# Design review: a minibinder for a Nocardia arizonensis WYL domain-containing protein

Target, the WYL domain-containing protein or one domain of it: MPRNMWFSLCRMRCRVVPAASPDSQSKCSPYEHFYGRAGEHSERLVDPWGLVDKDGIWYLVAGTERGERTFRVDRITEATDTDETAHRPADFDLSSAWDQVVDAMEQRRSMTAATVLIAPELLPVLRDQQGRHCEVEGPVPDGRTRVRVTAPTPRMIAQQLAGWGAEIEVVAPRSVRDELTRIGAELVDRYARDPARLRERGHRPADAVPVADPGALERREP

Starting binder, 64 residues: MRPKNPSQVIIRMIQLILIAAKNGKSGVSEEDIEEMKELIKQHAEENGEDPKSMMESFEKLLEQ

Predicted complex (target, then binder):
Amino acid sequence: MPRNMWFSLCRMRCRVVPAASPDSQSKCSPYEHFYGRAGEHSERLVDPWGLVDKDGIWYLVAGTERGERTFRVDRITEATDTDETAHRPADFDLSSAWDQVVDAMEQRRSMTAATVLIAPELLPVLRDQQGRHCEVEGPVPDGRTRVRVTAPTPRMIAQQLAGWGAEIEVVAPRSVRDELTRIGAELVDRYARDPARLRERGHRPADAVPVADPGALERREP
Amino acid sequence: MRPKNPSQVIIRMIQLILIAAKNGKSGVSEEDIEEMKELIKQHAEENGEDPKSMMESFEKLLEQ
Repeated sequence: MPRNMWFSLCRMRCRVVPAASPDSQSKCSPYEHFYGRAGEHSERLVDPWGLVDKDGIWYLVAGTERGERTFRVDRITEATDTDETAHRPADFDLSSAWDQVVDAMEQRRSMTAATVLIAPELLPVLRDQQGRHCEVEGPVPDGRTRVRVTAPTPRMIAQQLAGWGAEIEVVAPRSVRDELTRIGAELVDRYARDPARLRERGHRPADAVPVADPGALERREP
Repeated sequence: MRPKNPSQVIIRMIQLILIAAKNGKSGVSEEDIEEMKELIKQHAEENGEDPKSMMESFEKLLEQ
């Protein structure tokens, strides 16, 4: 028996209002935040495993056909019991599962987040690269997809994204954009030089450096 | 209101949260309040839990 559990033995049917804005911080779900007709609801049949009041916001931890999910109760408009028995995996420990949900929420609060735009055909590659640190927020009018990418610092986000070049656009925050600008400038300075530029750059340091060949030094050794 | 089965504690709590959100705390009847408190106590006893945290969260809901 779970030790610190809110658990119901029957399945629950609920009506959920789709999010009109991207504010899910715990999941990368590409289609749960699709904007659509105002007032449209989705019905879900779930196994209610836990109910928690965190900082004045109520959350439901439940089993679904897609696995464990966490819902904000304020997005539920109707909830009814059913005659069906709730299903829970035999090795499920709700106390441990809830601790993980709480830890993930606290980690997300301490993380830097960046808003990224990417072409939909490239989205699967970005999600493979970023894993759980990538949350799809939905399409934008120009045909790209808005994605929220997280990491502990702006520098880390920029380091992870710089290799994409122009295939992505970071629209916010400025701190991540500044780090990308710095990385880009450093790459140009390091790699866009031609031999003439290398000699020009080395000219100032070479004002004090002889042009002696290392092999010539070996030949001078008696 | 009909007696509630402790196995429905989460569902009933969600239903009361929704009622309070729609109608304010006055929309939750005294009968519903007492039944929910009893469900919380029965659930906690059946699962070896302290009902205090759950009870406090429910009482905060009613004070909104």

The binder has three helices and makes most of its starting contacts through helix 1. These cover a largely hydrophobic site on the target, including strand residues M12, L51, W58, L60 and A79, with V73, I76 and the N-terminal stretch from M5 to L9 alongside. All structures and binding outcomes here are a model's predictions, not laboratory measurements.

Each mutant is compared with the parent sequence, meaning the best design up to that point.

## 1. I17L/L18I

In helix 1, I17 rests on the target's W58 and V73, and L18 on its I76 and E78. By the model, the mutant is much more likely to bind, and it becomes the parent sequence. L17 now meets target L51 and W58, while I18 covers V73 and I76. The pose shifts, moving binder S7 toward target C10, R11 and M12. Both changes preserve size and hydrophobicity, so a better fit in shape is plausible, though neither can be credited alone.

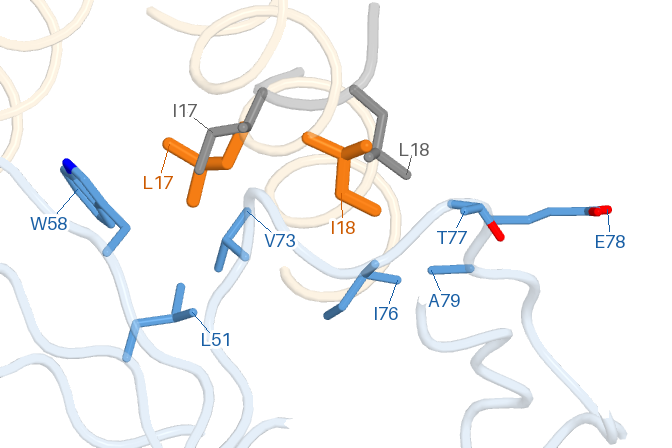
I17L/L18I near target L51, W58, V73 and I76, with old side chains gray, new ones orange and target residues blue. Dashes in these pictures mark polar contacts in a single prediction; the description keeps to bonds found in a majority of the models.

## 2. Q15S/L17K

Q15, in helix 1, lies against target A79 and hydrogen-bonds to its backbone; L17 contacts target L51 and W58. Predicted binding becomes far less likely. In a shifted pose, S15 only grazes A79 and K17 touches V73 instead. Serine is probably too short for the hydrogen bond, and lysine brings a charge to a nonpolar patch; either could be responsible.

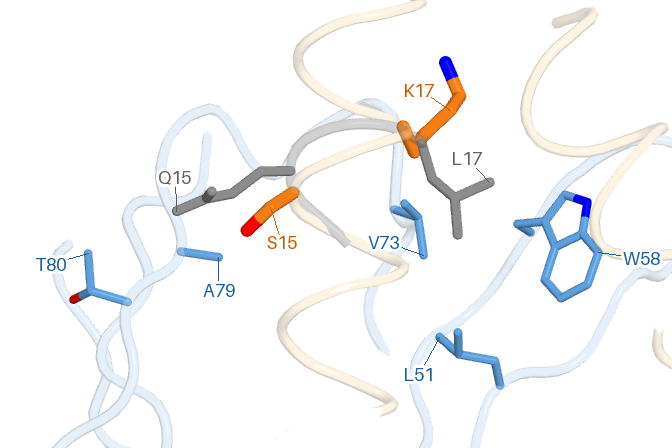
Q15S/L17K with target L51, W58, V73 and A79.

## 3. E59L

E59, in helix 3, has no consistent contact with the target. The model rates the mutant less likely to bind. L59 makes none either, but the pose moves and binder S7 loses its hold on target C10, R11 and M12. Local contacts do not explain the result.

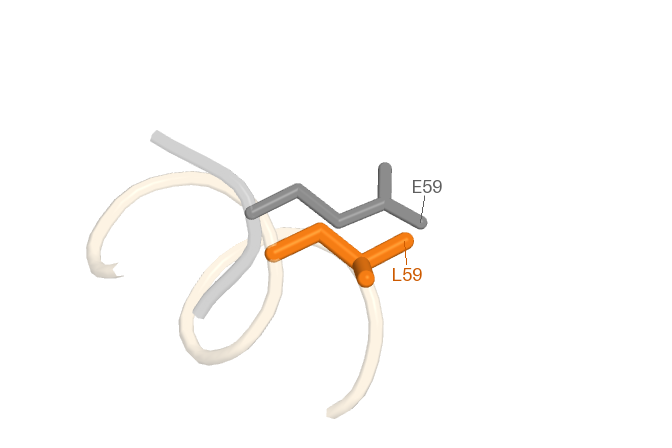
E59L, with the old binder superimposed on the new pose and no target residue near enough to show.

## 4. E56R

Also in helix 3, E56 forms a salt bridge with target R3. Binding is less likely for this mutant, according to the model. R56 finds no stable partner, and the pose shifts. Reversing the charge probably turns an attraction to R3 into a repulsion.

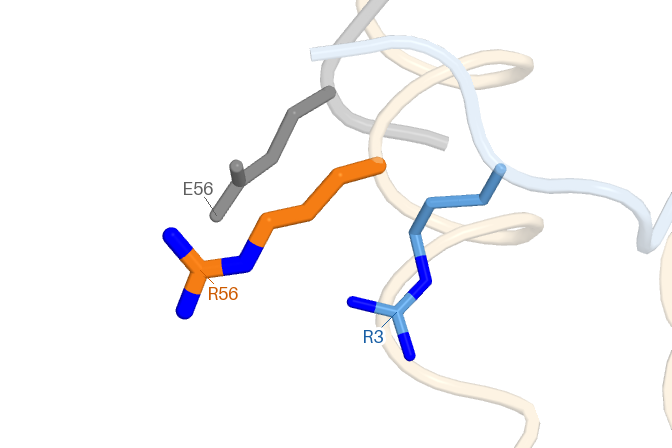
E56R beside target R3.

## 5. N47Q/Q64M

N47, in helix 2, touches target L9, while the C-terminal Q64 contacts target G56 and hydrogen-bonds to its backbone. The predicted chance of binding falls. Q47 still reaches L9 in a shifted pose, but M64 leaves the target. Methionine cannot replace the amide's hydrogen bond, which may matter, although the two changes are not separated.

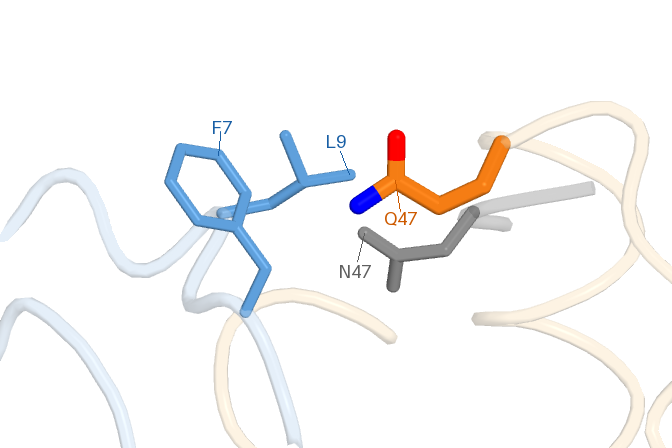
N47Q with target F7 and L9.

## 6. I18N

I18, in helix 1, sits on target V73 and I76. With asparagine there, the model finds binding much less likely. N18 touches V73 and D74 and hydrogen-bonds to the target backbone at V73, D74 and I76. Those bonds apparently do not repay the loss of hydrophobic packing and the cost of stripping water from an amide.

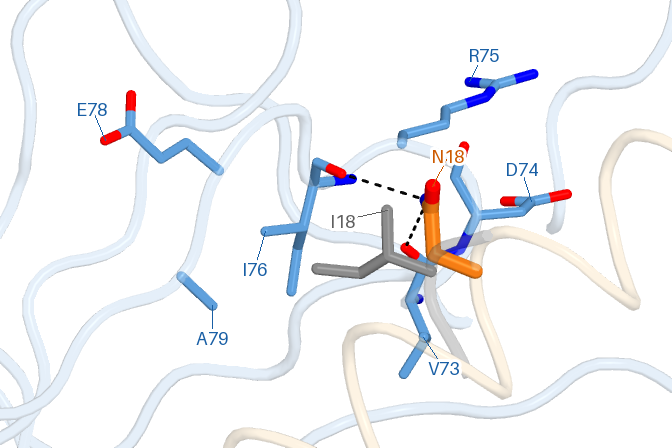
I18N with target V73, D74 and I76.

## 7. L17E

L17 is the helix 1 residue lying against target L51 and W58. This mutant is far less likely to bind in the prediction. E17 abandons both and touches V73, just as K17 does. Since either charge gives up the same packing, the likely problem is charge itself on this nonpolar surface, whatever its sign.

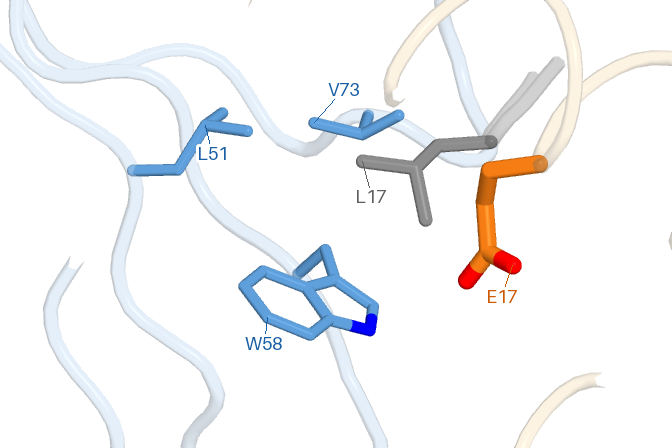
L17E with target L51, W58 and V73.

## 8. S53Q/S57Y

In helix 3, S53 hydrogen-bonds to target W6 and the backbone of R3. S57 lies against target W6, D53 and W58, hydrogen-bonding to D53. The modelled likelihood of binding drops sharply. The pose shifts, Q53 scarcely reaches R3, and Y57 turns to target residues R3 through W6, leaving D53 and W58. Small hydroxyl side chains may suit this close approach better than bulky ones, though neither change is tested alone.

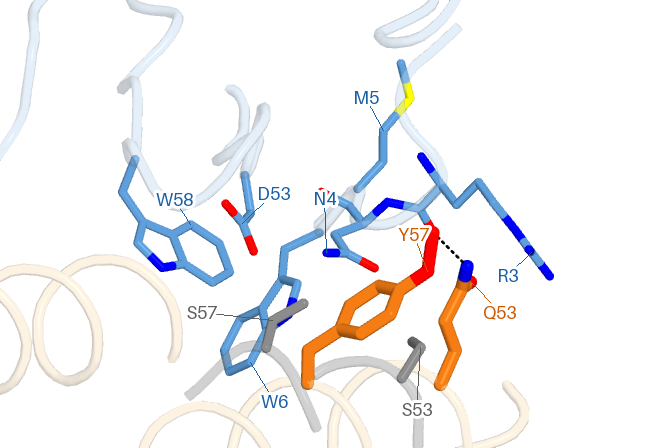
S53Q/S57Y with target R3, N4, M5, W6, D53 and W58.

## 9. K60R/L61Q

Late in helix 3, K60 has no lasting target contact, and L61 leans on target W58. The pair leaves the binder less likely to bind, by the model. R60 gains a salt bridge to target D53, but Q61 only brushes G56 and W58. The lost nonpolar cover on the tryptophan may outweigh the new ion pair.

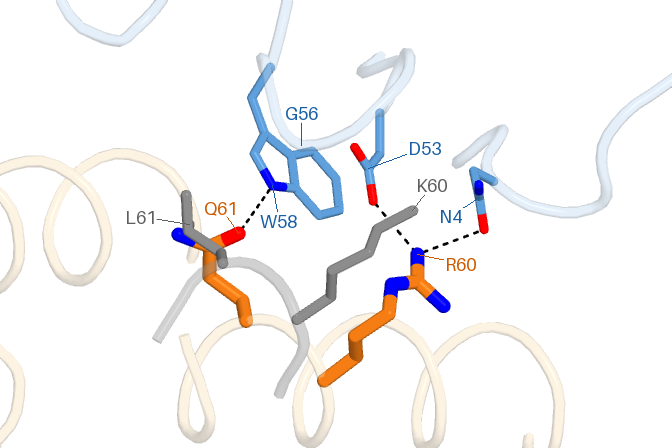
K60R/L61Q with target D53, G56 and W58.

## 10. M54I

M54, in helix 3, packs against target W6. The model judges the mutant much less likely to bind. I54 still touches W6, but binder S57 no longer does, and binder Q64 loses its hydrogen bond to target G56. A rigid, beta-branched side chain may seat this helix less well than flexible methionine, although the contacts at position 54 show little difference.

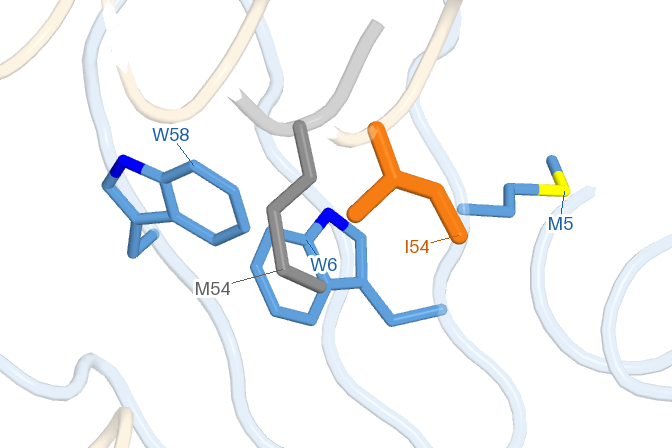
M54I with target M5, W6 and W58.

## 11. L17M/E46R

L17 contacts target L51 and W58, while E46, in helix 2, only skims target L9. Together the changes make predicted binding far less likely. M17 keeps both partners and adds target W6, and R46 remains marginal at L9. These contacts offer no clear explanation; either methionine's shape or the charge reversal could be the cause.

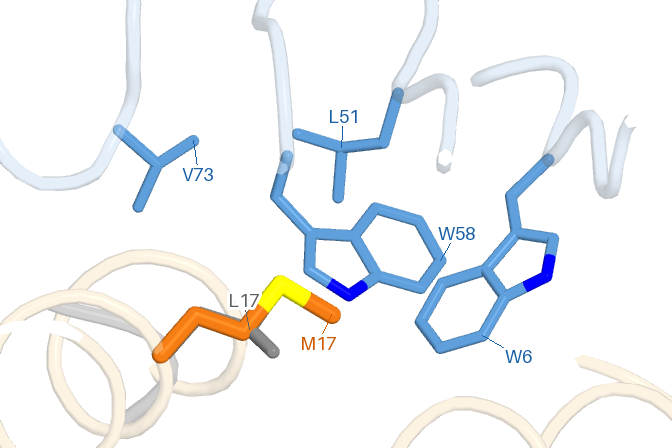
L17M with target W6, L51, W58 and V73.

## 12. Q15F

Q15 reaches from helix 1 to hydrogen-bond with the backbone of target A79. Phenylalanine makes the binder much less likely to bind, the model predicts. F15 holds no regular contact with the target. Its ring cannot supply that hydrogen bond, so this single change suggests that glutamine's amide is valuable at the target strand.

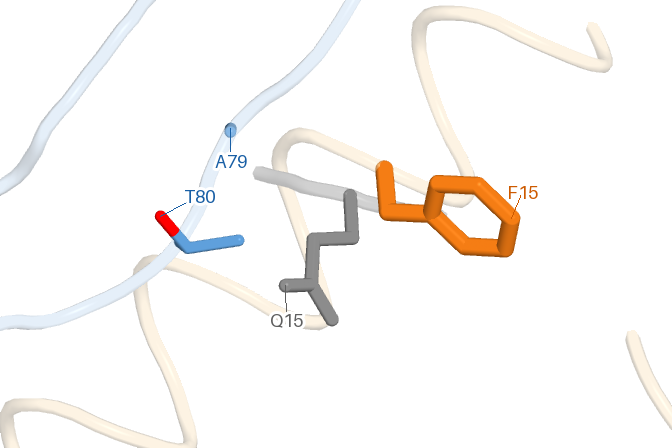
Q15F beside target A79 and T80.

## 13. I14L/N47H

In the parent sequence, I14 of helix 1 touches target L60, and N47 of helix 2 touches target L9. By the model, binding becomes less likely. L14 adds target V73 and A79 to L60, and H47 trades L9 for a hydrogen bond to the backbone of target F7. The broader contacts do not account for the decline, which could come from either change.

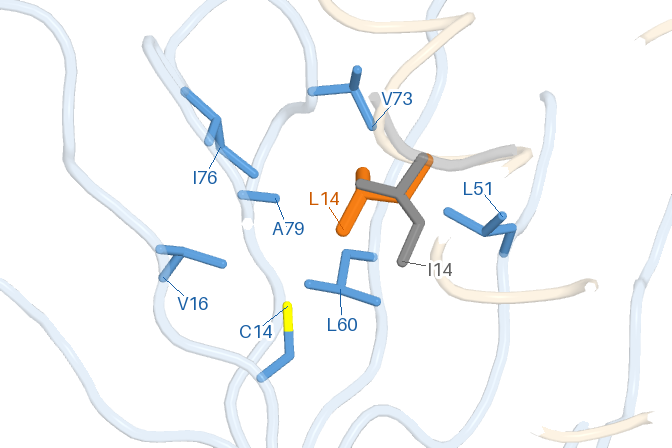
I14L with target L51, L60, V73, I76 and A79.

## 14. S7W

Near the start of helix 1, S7 contacts target C10 and M12 and hydrogen-bonds to the backbone of R11 and M12. The mutant comes out less likely to bind in the model. W7 lies along target L9, C10 and R11 without those bonds. The pose shifts, separating binder L17 from target L51 and binder I18 from target V73, so the large ring may be displacing the helix.

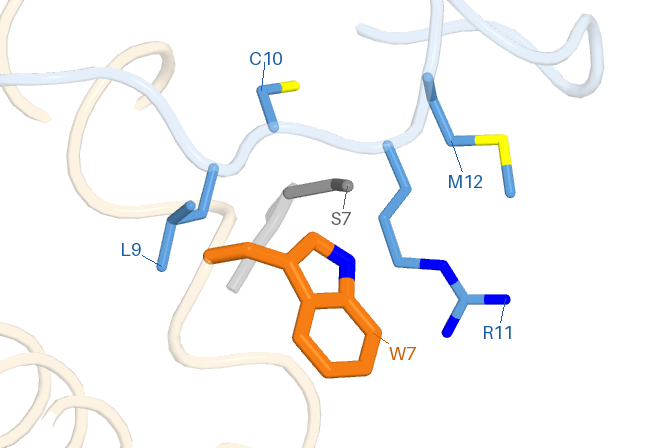
S7W with target L9, C10, R11 and M12.

## 15. Q15T/N47M

Q15 provides the hydrogen bond to target A79, and N47 rests on target L9. The prediction is a much lower likelihood of binding. T15 hardly touches A79, while M47 moves to target F7. Position 47 may contribute, but threonine, like serine and phenylalanine, loses the A79 bond, suggesting that position 15 needs both reach and polarity.

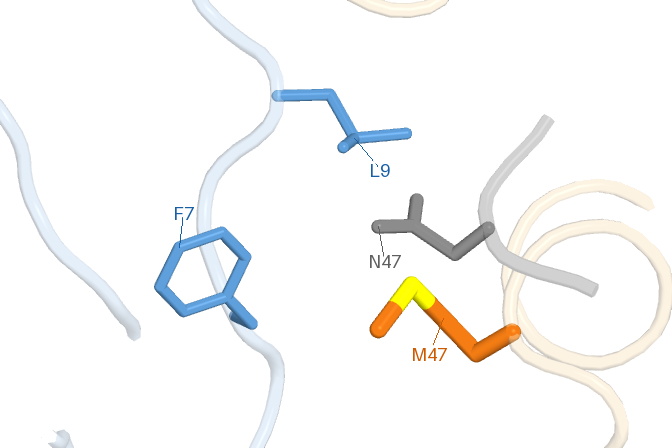
N47M with target F7 and L9.

## 16. Q42M

Q42, in helix 2, makes no persistent target contact. The model considers this mutant more likely to bind, and it becomes the parent sequence, retaining I17L/L18I. M42 has no persistent contact either, but the pose shifts. Binder N5 gains a hydrogen bond to the backbone of target S8, and binder S7 gains target L9 while releasing R11 and M12. The benefit seems indirect, and the contacts do not reveal its cause.

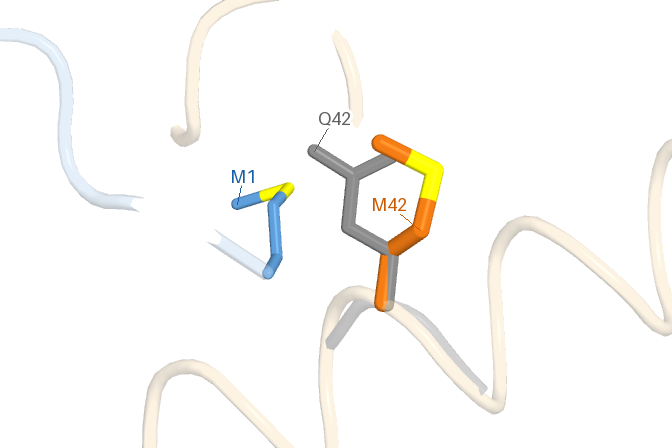
Q42M near target M1, with the old binder superimposed on the new pose.

## 17. I18K/N47F

In the new parent sequence, I18 of helix 1 covers target I76, T77 and E78, and N47 of helix 2 touches target L94. This mutant is far less likely to bind, by the model. It adopts a different pose, with K18 touching I76 and hydrogen-bonding to its backbone, and F47 on target L9 and R11. As with N18, a backbone bond may be a poor substitute for hydrophobic packing, though F47 could share the blame.

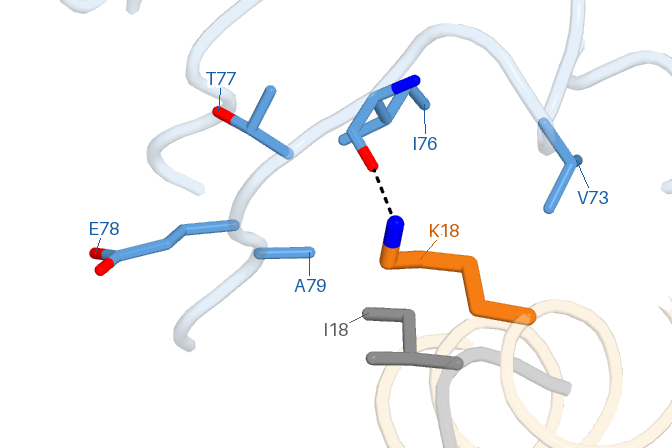
I18K with target V73, I76, T77 and E78.

## 18. M36N/E45L

In helix 2, M36 lies on target W58, while E45 has no steady partner on the target. The computed likelihood of binding falls steeply. Neither N36 nor L45 holds a contact, and the shifted pose loses the bond from binder N5 to target S8. Removing methionine from the tryptophan is a plausible cause, but an effect of E45L cannot be excluded.

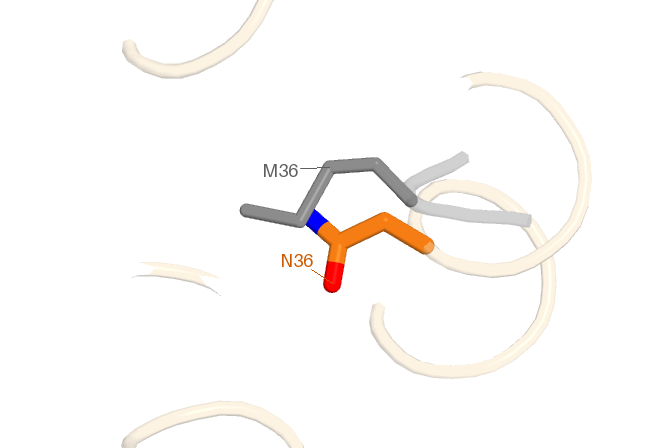
M36N, with the old binder superimposed on the new pose and no target residue near enough to show.

## The best design and what the target favors

The best design carries I17L/L18I/Q42M. The model is confident in its interface and finds it much more likely to bind than the starting binder.

Final sequence: MRPKNPSQVIIRMIQLLIIAAKNGKSGVSEEDIEEMKELIKMHAEENGEDPKSMMESFEKLLEQ

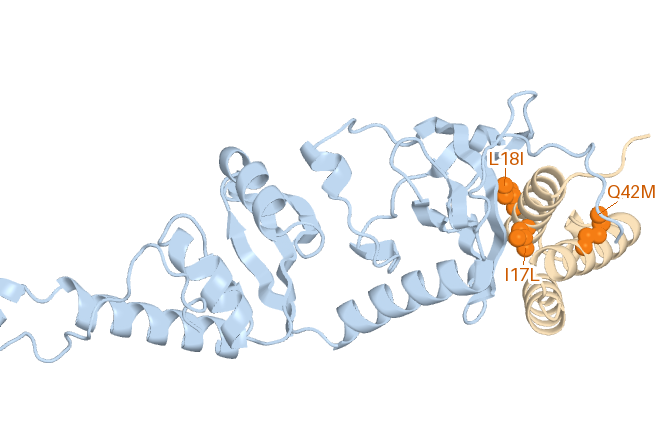
The final complex, with the target pale blue, the binder pale orange and side chains that differ from the start as orange spheres.

The predictions favor a hydrophobic face on helix 1. Binder I10, I11, M13 and I14 cover the target surface around M12, P48, L51 and L60, although of these only I14 is varied. Leucine at 17 and isoleucine at 18 are the best pair tried, lying over target W58, V73 and I76. Beside them, binder Q15 supplies a long polar side chain for the backbone of target A79, and a small serine at 7 fares better than tryptophan.

The other helices support that face. In the final pose, binder M36 and M54 pack on target W58, binder S53 and S57 hydrogen-bond to target D53, and binder E46 pairs with target R88. The model also prefers methionine at 42 and glutamate at 56 and 59 to the alternatives tried, though none has a steady contact in the final pose.

The predictions argue against charged or polar residues at binder positions 17 and 18, short or aromatic ones at 15, and isoleucine at 54. With less certainty, because those changes come in pairs, they discourage enlarging the serines at 53 and 57 or making the residues at 36 and 61 polar. Here, a new hydrogen bond or salt bridge does not appear to make up for lost hydrophobic packing.